# Changes to a nanobody directed at a glutaredoxin domain-containing protein

The target was a glutaredoxin domain-containing protein from Candidatus Methanomassiliicoccus intestinalis, possibly represented by a single domain.

Target sequence: MSDLILFTKPDCQKCDYIKKRIPEDVKIRIIDMTTTDGLAEAAYYEILEKNLPILVADEEVVEGAINILSCINSRKD

Starting nanobody (VHH, 123 residues): QVQLVETGGGLVQAGGSLRLSCVASGGSYIIDSIGWFRQAPGKERDFVAGIYLSRGTTYYQDSVKGRFTISRDNAKNTVYLQMNSLKPEDTAVYYCKALARRIDDPGRLILVWGRGTLVTVSS

Structure prediction before any mutation:
Amino acid sequence: MSDLILFTKPDCQKCDYIKKRIPEDVKIRIIDMTTTDGLAEAAYYEILEKNLPILVADEEVVEGAINILSCINSRKD
Amino acid sequence: QVQLVETGGGLVQAGGSLRLSCVASGGSYIIDSIGWFRQAPGKERDFVAGIYLSRGTTYYQDSVKGRFTISRDNAKNTVYLQMNSLKPEDTAVYYCKALARRIDDPGRLILVWGRGTLVTVSS
């Protein structure tokens, strides 16, 4: 089972677009980067300066809503 | 493929200083950021300091602020961690970590770890 983390923020249309399209059989942690714990994980994955949303899949970082959905969908198994 | 090598570790007395180096090599990637992490015996790997190479923005764990400084030398593809006022609790294996952007797929990045360098701070 792969660990998937979706980093998001409030008032983020692209984040909402992805959330609505996550398959129910895919386990994914959704992190609000405006929280203290969210910032700490973002620092660990070196994404503090990146535009959200960001997906972390194991040791891979994915930018862009289309790329993120493609990565999530490949994990439906 | 990106490779990272740390150097500069060693034994130092409390109050002393060390400078760690992280040298990145490899084609087909652009390094977006370099972070320093450390792992003390029996503990998890913890964030220490990071630098985002586009703007040069730096971040530090609270426990090292004012004592450690991260910097870069783009000409040498090297990131440094200057560690001053060292304490025994700074004893750990120090790792650098890169977020590397693929030139042929810029929307997919990888996190790459170095091998680590041991820092021992004696009292």

The target site centred on two stretches: a helix end and loop from Ala42 to Lys50, and a strand with flanking loops from Asp58 to Glu63. Both mixed acidic and hydrophobic side chains. Numbering is sequential along each chain and follows no antibody scheme. All structures and binding effects were computed, not measured. Each round started from, and was compared with, the best design so far, termed the working design.

## 1. p.Thr57Gly

The predicted effect of p.Thr57Gly on binding was strongly negative. Thr57 in CDR2 had rested against target Glu49, and the variant could not be placed reliably. Glycine removes the side chain and loosens the backbone, either of which may have mattered in this background.

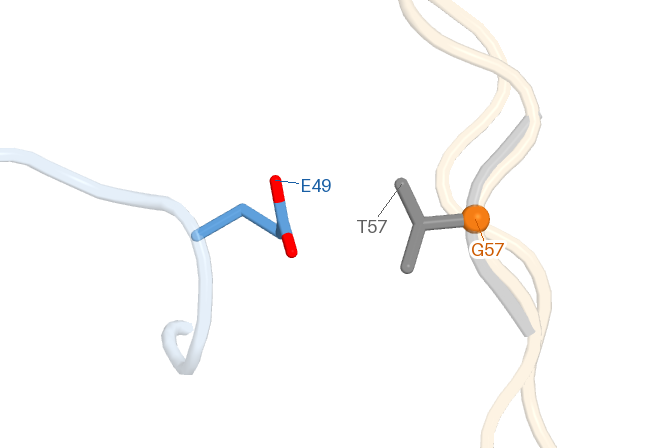
Binder p.Thr57Gly on the earlier pose near target Glu49, with the old residue gray, the new orange and the target blue. Here and below, any dashes link polar atoms that lie close in one sampled model; the text counts only contacts that most of the models share.

## 2. p.Lys97Tyr/p.Leu99Tyr/p.Leu111Trp

Modelled affinity after p.Lys97Tyr/p.Leu99Tyr/p.Leu111Trp was reduced. The original CDR3 residues had hydrogen-bonded to target Tyr44, Glu46 and Glu59, respectively. The variant adopted another pose, with Tyr97 against target Leu48, and Tyr99 and Trp111 around target Ala40 and Ala43. Three large rings together may not have fitted the original arrangement.

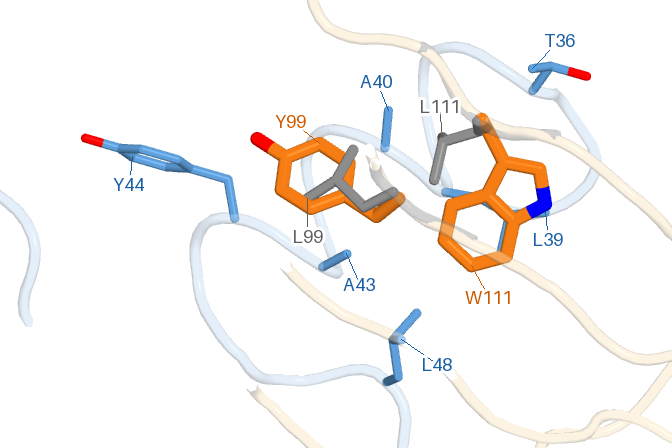
Binder p.Leu99Tyr/p.Leu111Trp in the new pose, old binder overlaid, with target Thr36, Leu39, Ala40, Ala43, Tyr44 and Leu48.

## 3. p.Asp32Phe/p.Arg55Ile/p.Leu99Tyr

The computed affinity of p.Asp32Phe/p.Arg55Ile/p.Leu99Tyr came out far behind the working design. Asp32 in CDR1 had formed a salt bridge with target Lys50, Arg55 had grazed target Glu49, and Leu99 had nestled among target Glu46, Lys50 and Val61. No dependable pose emerged. Lost charge pairing and crowding were plausible but inseparable causes.

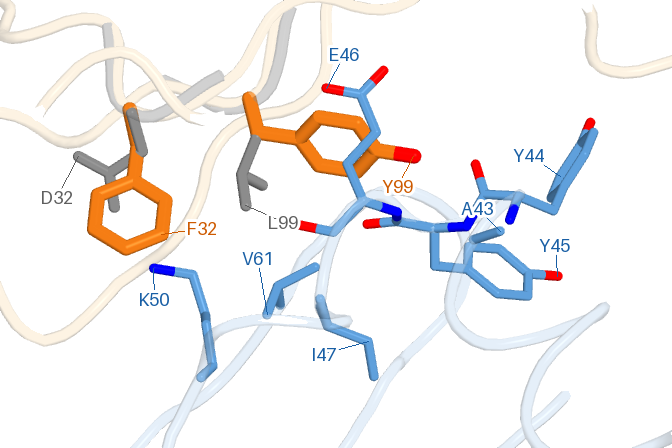
Binder p.Asp32Phe/p.Leu99Tyr on the earlier pose, with target residues including Glu46, Lys50 and Val61.

## 4. p.Tyr52Asn

The change p.Tyr52Asn had a negative effect on predicted binding. Tyr52 in CDR2 had covered target Glu46, Leu48 and Glu49 and hydrogen-bonded to the Leu48 backbone. Asparagine, in an altered pose, only hydrogen-bonded to Glu46, suggesting that a small amide could not replace the ring's broad surface.

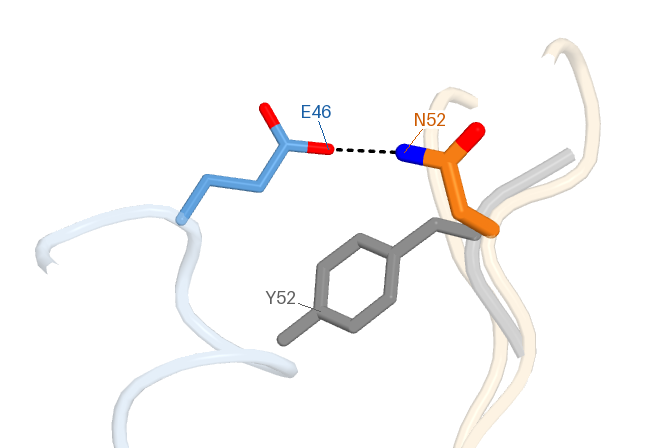
Binder p.Tyr52Asn in the new pose, old binder overlaid, with target Glu46.

## 5. p.Ile110Lys

Expected affinity after p.Ile110Lys improved, and the change was carried forward. This CDR3 position only brushed target Glu59 before and after, so direct contacts did not explain the gain. A positive charge near the acidic strand may have added longer-range attraction.

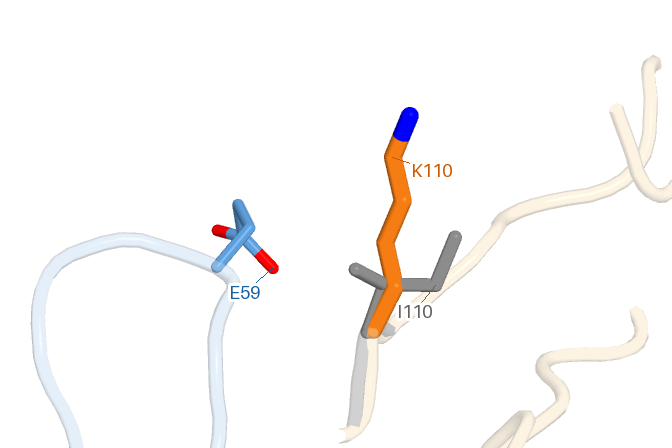
Binder p.Ile110Lys with target Glu59.

## 6. p.Tyr52Asn

Set against the working design containing Lys110, p.Tyr52Asn came out far behind in modelled affinity. The ring's packing and its hydrogen bond again disappeared. Asn52 bonded to target Glu49 and binder Arg108 gained contact with target Cys71, but these apparently did not compensate.

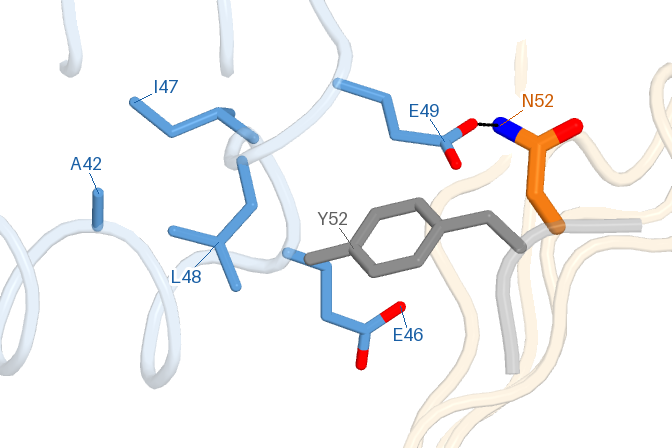
Binder p.Tyr52Asn with target Ala42 and Glu46 to Glu49.

## 7. p.Arg55His/p.Thr57Asp/p.Gly107Asp

The computed effect of p.Arg55His/p.Thr57Asp/p.Gly107Asp on binding was strongly negative. His55 made no lasting contact, while Asp57 and Asp107 put negative charges beside target Glu49 and Glu63, respectively. Asp107 kept the backbone bond to Glu63 and added a hydrogen bond to target Asn67, but binder Arg108 left target Val62. Repulsion probably contributed, although no change was isolated.

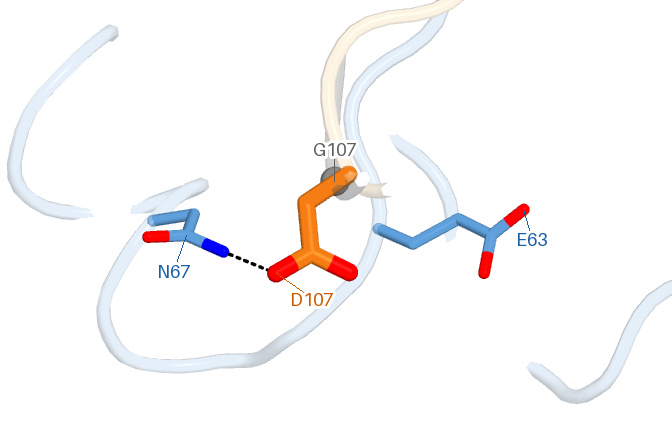
Binder p.Gly107Asp with target Glu63 and Asn67.

## 8. p.Leu99Ser

Predicted affinity after p.Leu99Ser fell sharply. Leu99 had lain against target Glu46, Lys50 and Val61, with its backbone hydrogen-bonded to Glu46, whereas the variant had no convincing placement. Serine was probably too small and polar to bridge the site's two stretches.

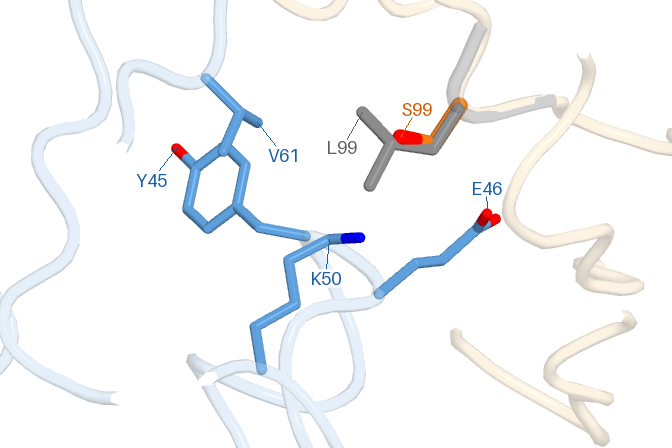
Binder p.Leu99Ser with target Tyr45, Glu46, Lys50 and Val61.

## 9. p.Thr57Arg

The modelled affinity of p.Thr57Arg came out about even with the working design, and the change was not kept. Thr57 by then hydrogen-bonded to target Glu49, and arginine substituted a salt bridge while preserving the packing. The cost of desolvating and ordering a long side chain may have offset the attraction.

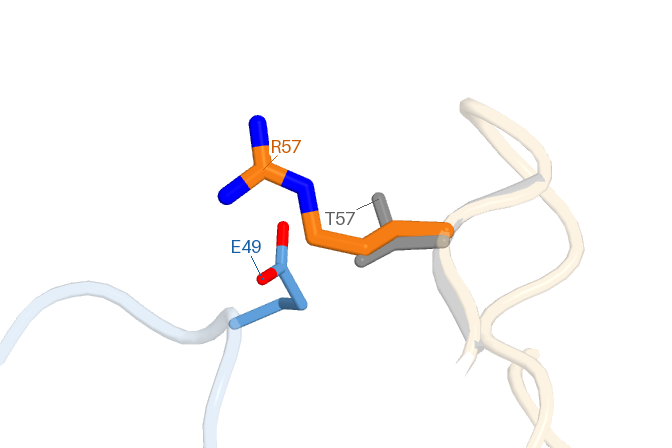
Binder p.Thr57Arg with target Glu49.

## 10. p.Leu111Phe

The effect of p.Leu111Phe on predicted binding was positive, and it joined the working design. Like leucine, phenylalanine contacted target Tyr45, Glu59 and Val61 and kept the backbone bond to Glu59. Its ring may have filled this largely hydrophobic patch better. Elsewhere, target Glu46 gained packing from binder Ser33 and a salt bridge from binder Lys97, while Leu99 lost contact with target Lys50.

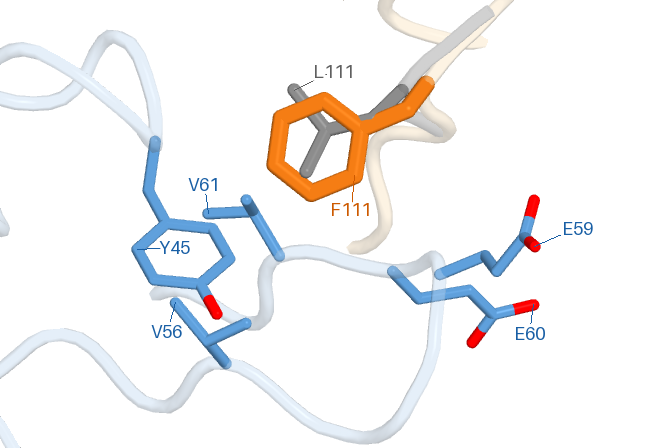
Binder p.Leu111Phe with target Tyr45, Val56 and Glu59 to Val61.

## 11. p.Gly107Glu

Computed affinity after p.Gly107Glu was greatly reduced. The backbone hydrogen bond from this CDR3 position to target Glu63 vanished, as did the packing of binder Ser33 and Arg108 against target Glu46 and Val62. Repulsion from Glu63, or the loss of glycine's conformational freedom, may have displaced the loop.

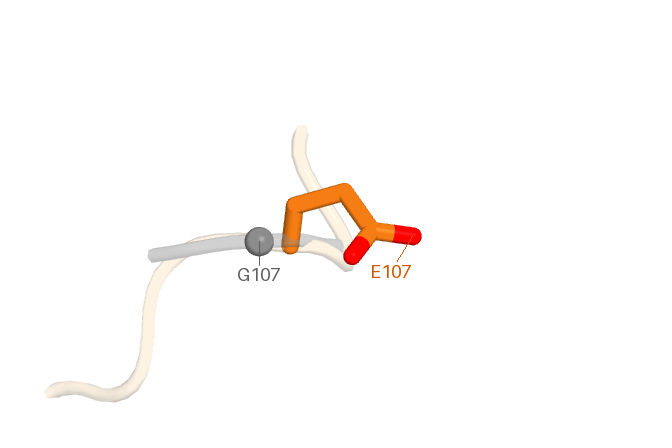
Binder p.Gly107Glu in the new pose, old binder overlaid, with no target residue near enough to draw.

## 12. p.Tyr52Phe/p.Gly107Pro/p.Arg108Ala

The p.Tyr52Phe/p.Gly107Pro/p.Arg108Ala variant came out far behind in expected affinity, and its pose was uncertain. Phenylalanine lacked the hydroxyl that presumably bonded to target Leu48, proline could have disrupted backbone pairing with target Glu63, and alanine could not form the salt bridge to target Glu60. Their separate contributions remained unknown.

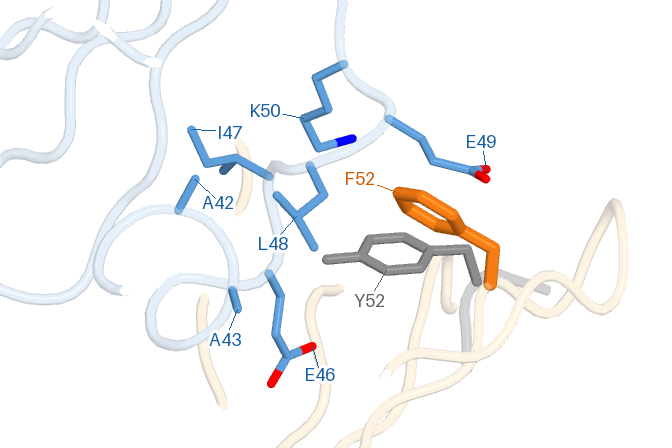
Binder p.Tyr52Phe on the earlier pose, with target Ala42, Ala43 and Glu46 to Lys50.

## 13. p.Thr57Gly/p.Arg102Pro/p.Leu109Met

The modelled effect of p.Thr57Gly/p.Arg102Pro/p.Leu109Met on binding was positive, and all three changes were retained. Met109 preserved leucine's contacts with target Val61 and Glu63 and also reached target Lys50. Arg102, initially paired with target Glu60, no longer had a stable partner; proline had none either but may have stiffened CDR3. Gly57 gave up the hydrogen bond and most contact with target Glu49. Its tolerance here, unlike in round 1, suggested a dependence on the surrounding sequence, and no single change could be credited.

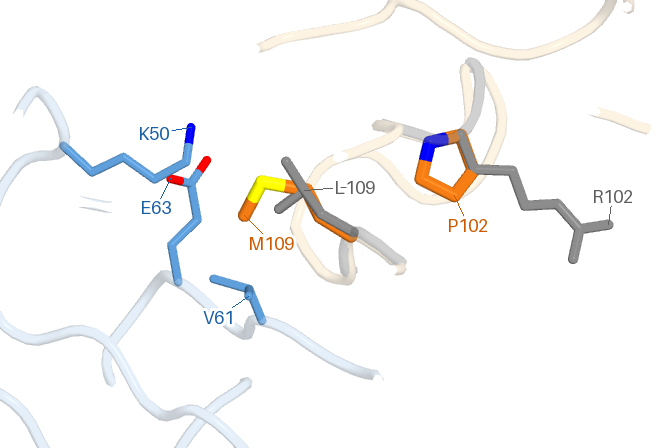
Binder p.Arg102Pro/p.Leu109Met with target Lys50, Val61 and Glu63.

## 14. p.Ser33Thr

Predicted affinity after p.Ser33Thr was reduced. This CDR1 residue still touched target Glu46 but lost its hydrogen bond, and binder Lys97 lost its salt bridge to the same glutamate. The added methyl group probably disturbed this polar network, outweighing a new contact between binder Tyr52 and target Ile47.

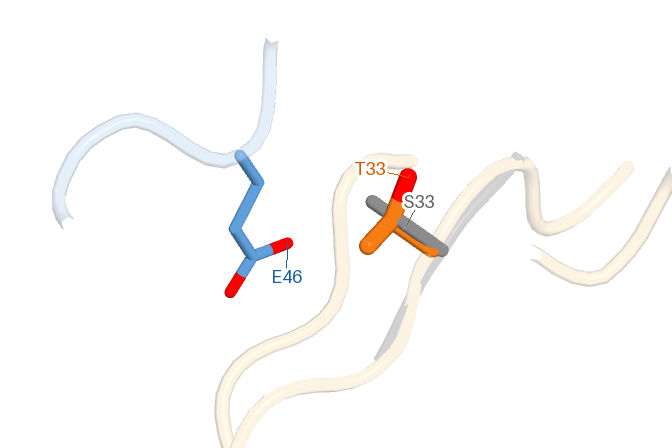
Binder p.Ser33Thr with target Glu46.

## 15. p.Leu99Ile

The computed affinity of p.Leu99Ile came out far behind the working design. Leucine had fitted against target Glu46 and Val61, but the isoleucine variant yielded no trustworthy pose. Because the two share size and hydrophobicity, branching nearer the backbone was the likely problem.

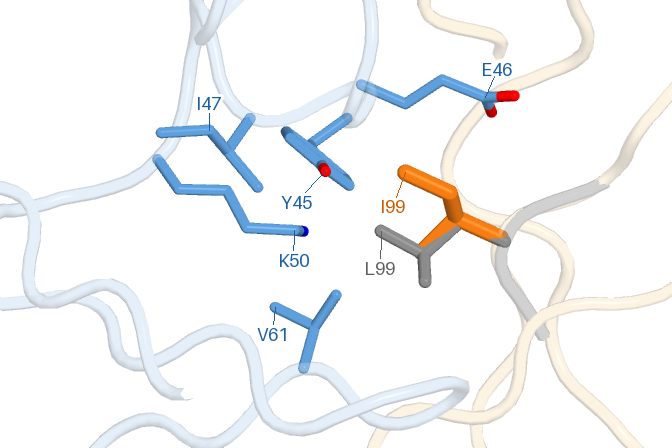
Binder p.Leu99Ile on the earlier pose, with target Tyr45 to Ile47, Lys50 and Val61.

## 16. p.Gly57Asn/p.Leu99Phe/p.Arg108Ile

The expected effect of p.Gly57Asn/p.Leu99Phe/p.Arg108Ile on binding was strongly negative, and the complex could not be modelled with confidence. Gly57 had only skimmed target Glu49. Losing Leu99's fit or Arg108's salt bridge to target Glu60 seemed likelier causes, although neither was isolated.

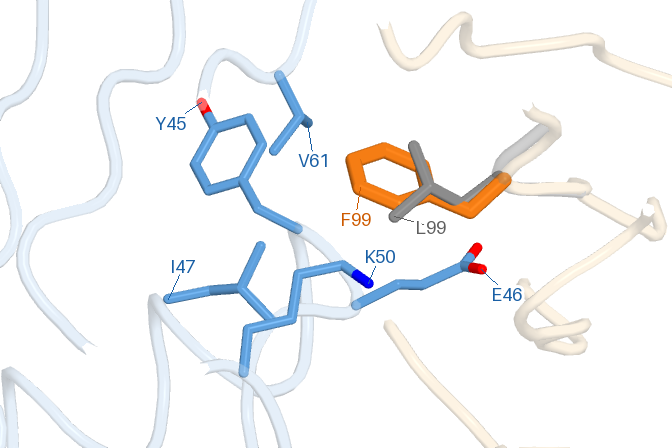
Binder p.Leu99Phe on the earlier pose, with target Tyr45 to Ile47, Lys50 and Val61.

## Final design and target preferences

The best design came from round 13 and carried p.Thr57Gly/p.Arg102Pro/p.Leu109Met/p.Ile110Lys/p.Leu111Phe. It was predicted to bind far better than the starting nanobody, with a confidently modelled interface.

Final sequence: QVQLVETGGGLVQAGGSLRLSCVASGGSYIIDSIGWFRQAPGKERDFVAGIYLSRGGTYYQDSVKGRFTISRDNAKNTVYLQMNSLKPEDTAVYYCKALARPIDDPGRMKFVWGRGTLVTVSS

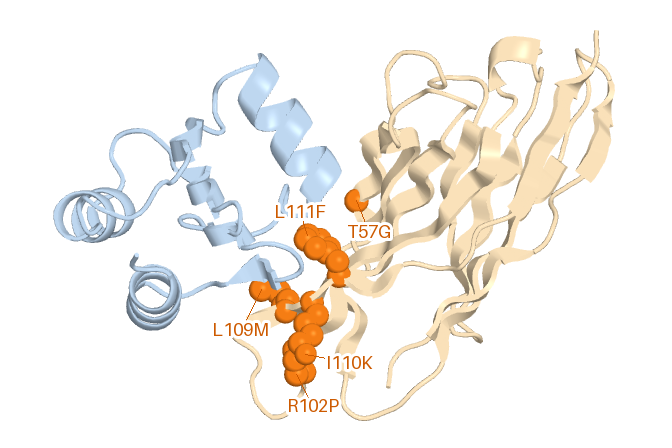
The final complex, with the target pale blue, the binder pale orange and side chains differing from the start as orange spheres.

The predictions favored a CDR3 whose backbone at positions 107, 109 and 111 paired with target Glu63, Val61 and Glu59. The preferred design had glycine at 107, a flexible hydrophobic methionine at 109 and phenylalanine at 111. It placed positive charge along this acidic edge, with Arg101 meeting target Glu63, Arg108 meeting target Glu60 and Lys110 nearby.

At the target loop, the predictions favored leucine specifically at binder position 99, a broad tyrosine ring at 52, and a small serine hydroxyl at 33 working with Lys97 to hold target Glu46. Binder Asp32 paired with target Lys50, while Phe37, Phe47 and Tyr59 supplied aromatic contacts that were never varied.

The models argued against reshaping Leu99, shrinking Tyr52, adding a branch at 33 or placing acidic side chains beside the target's glutamates.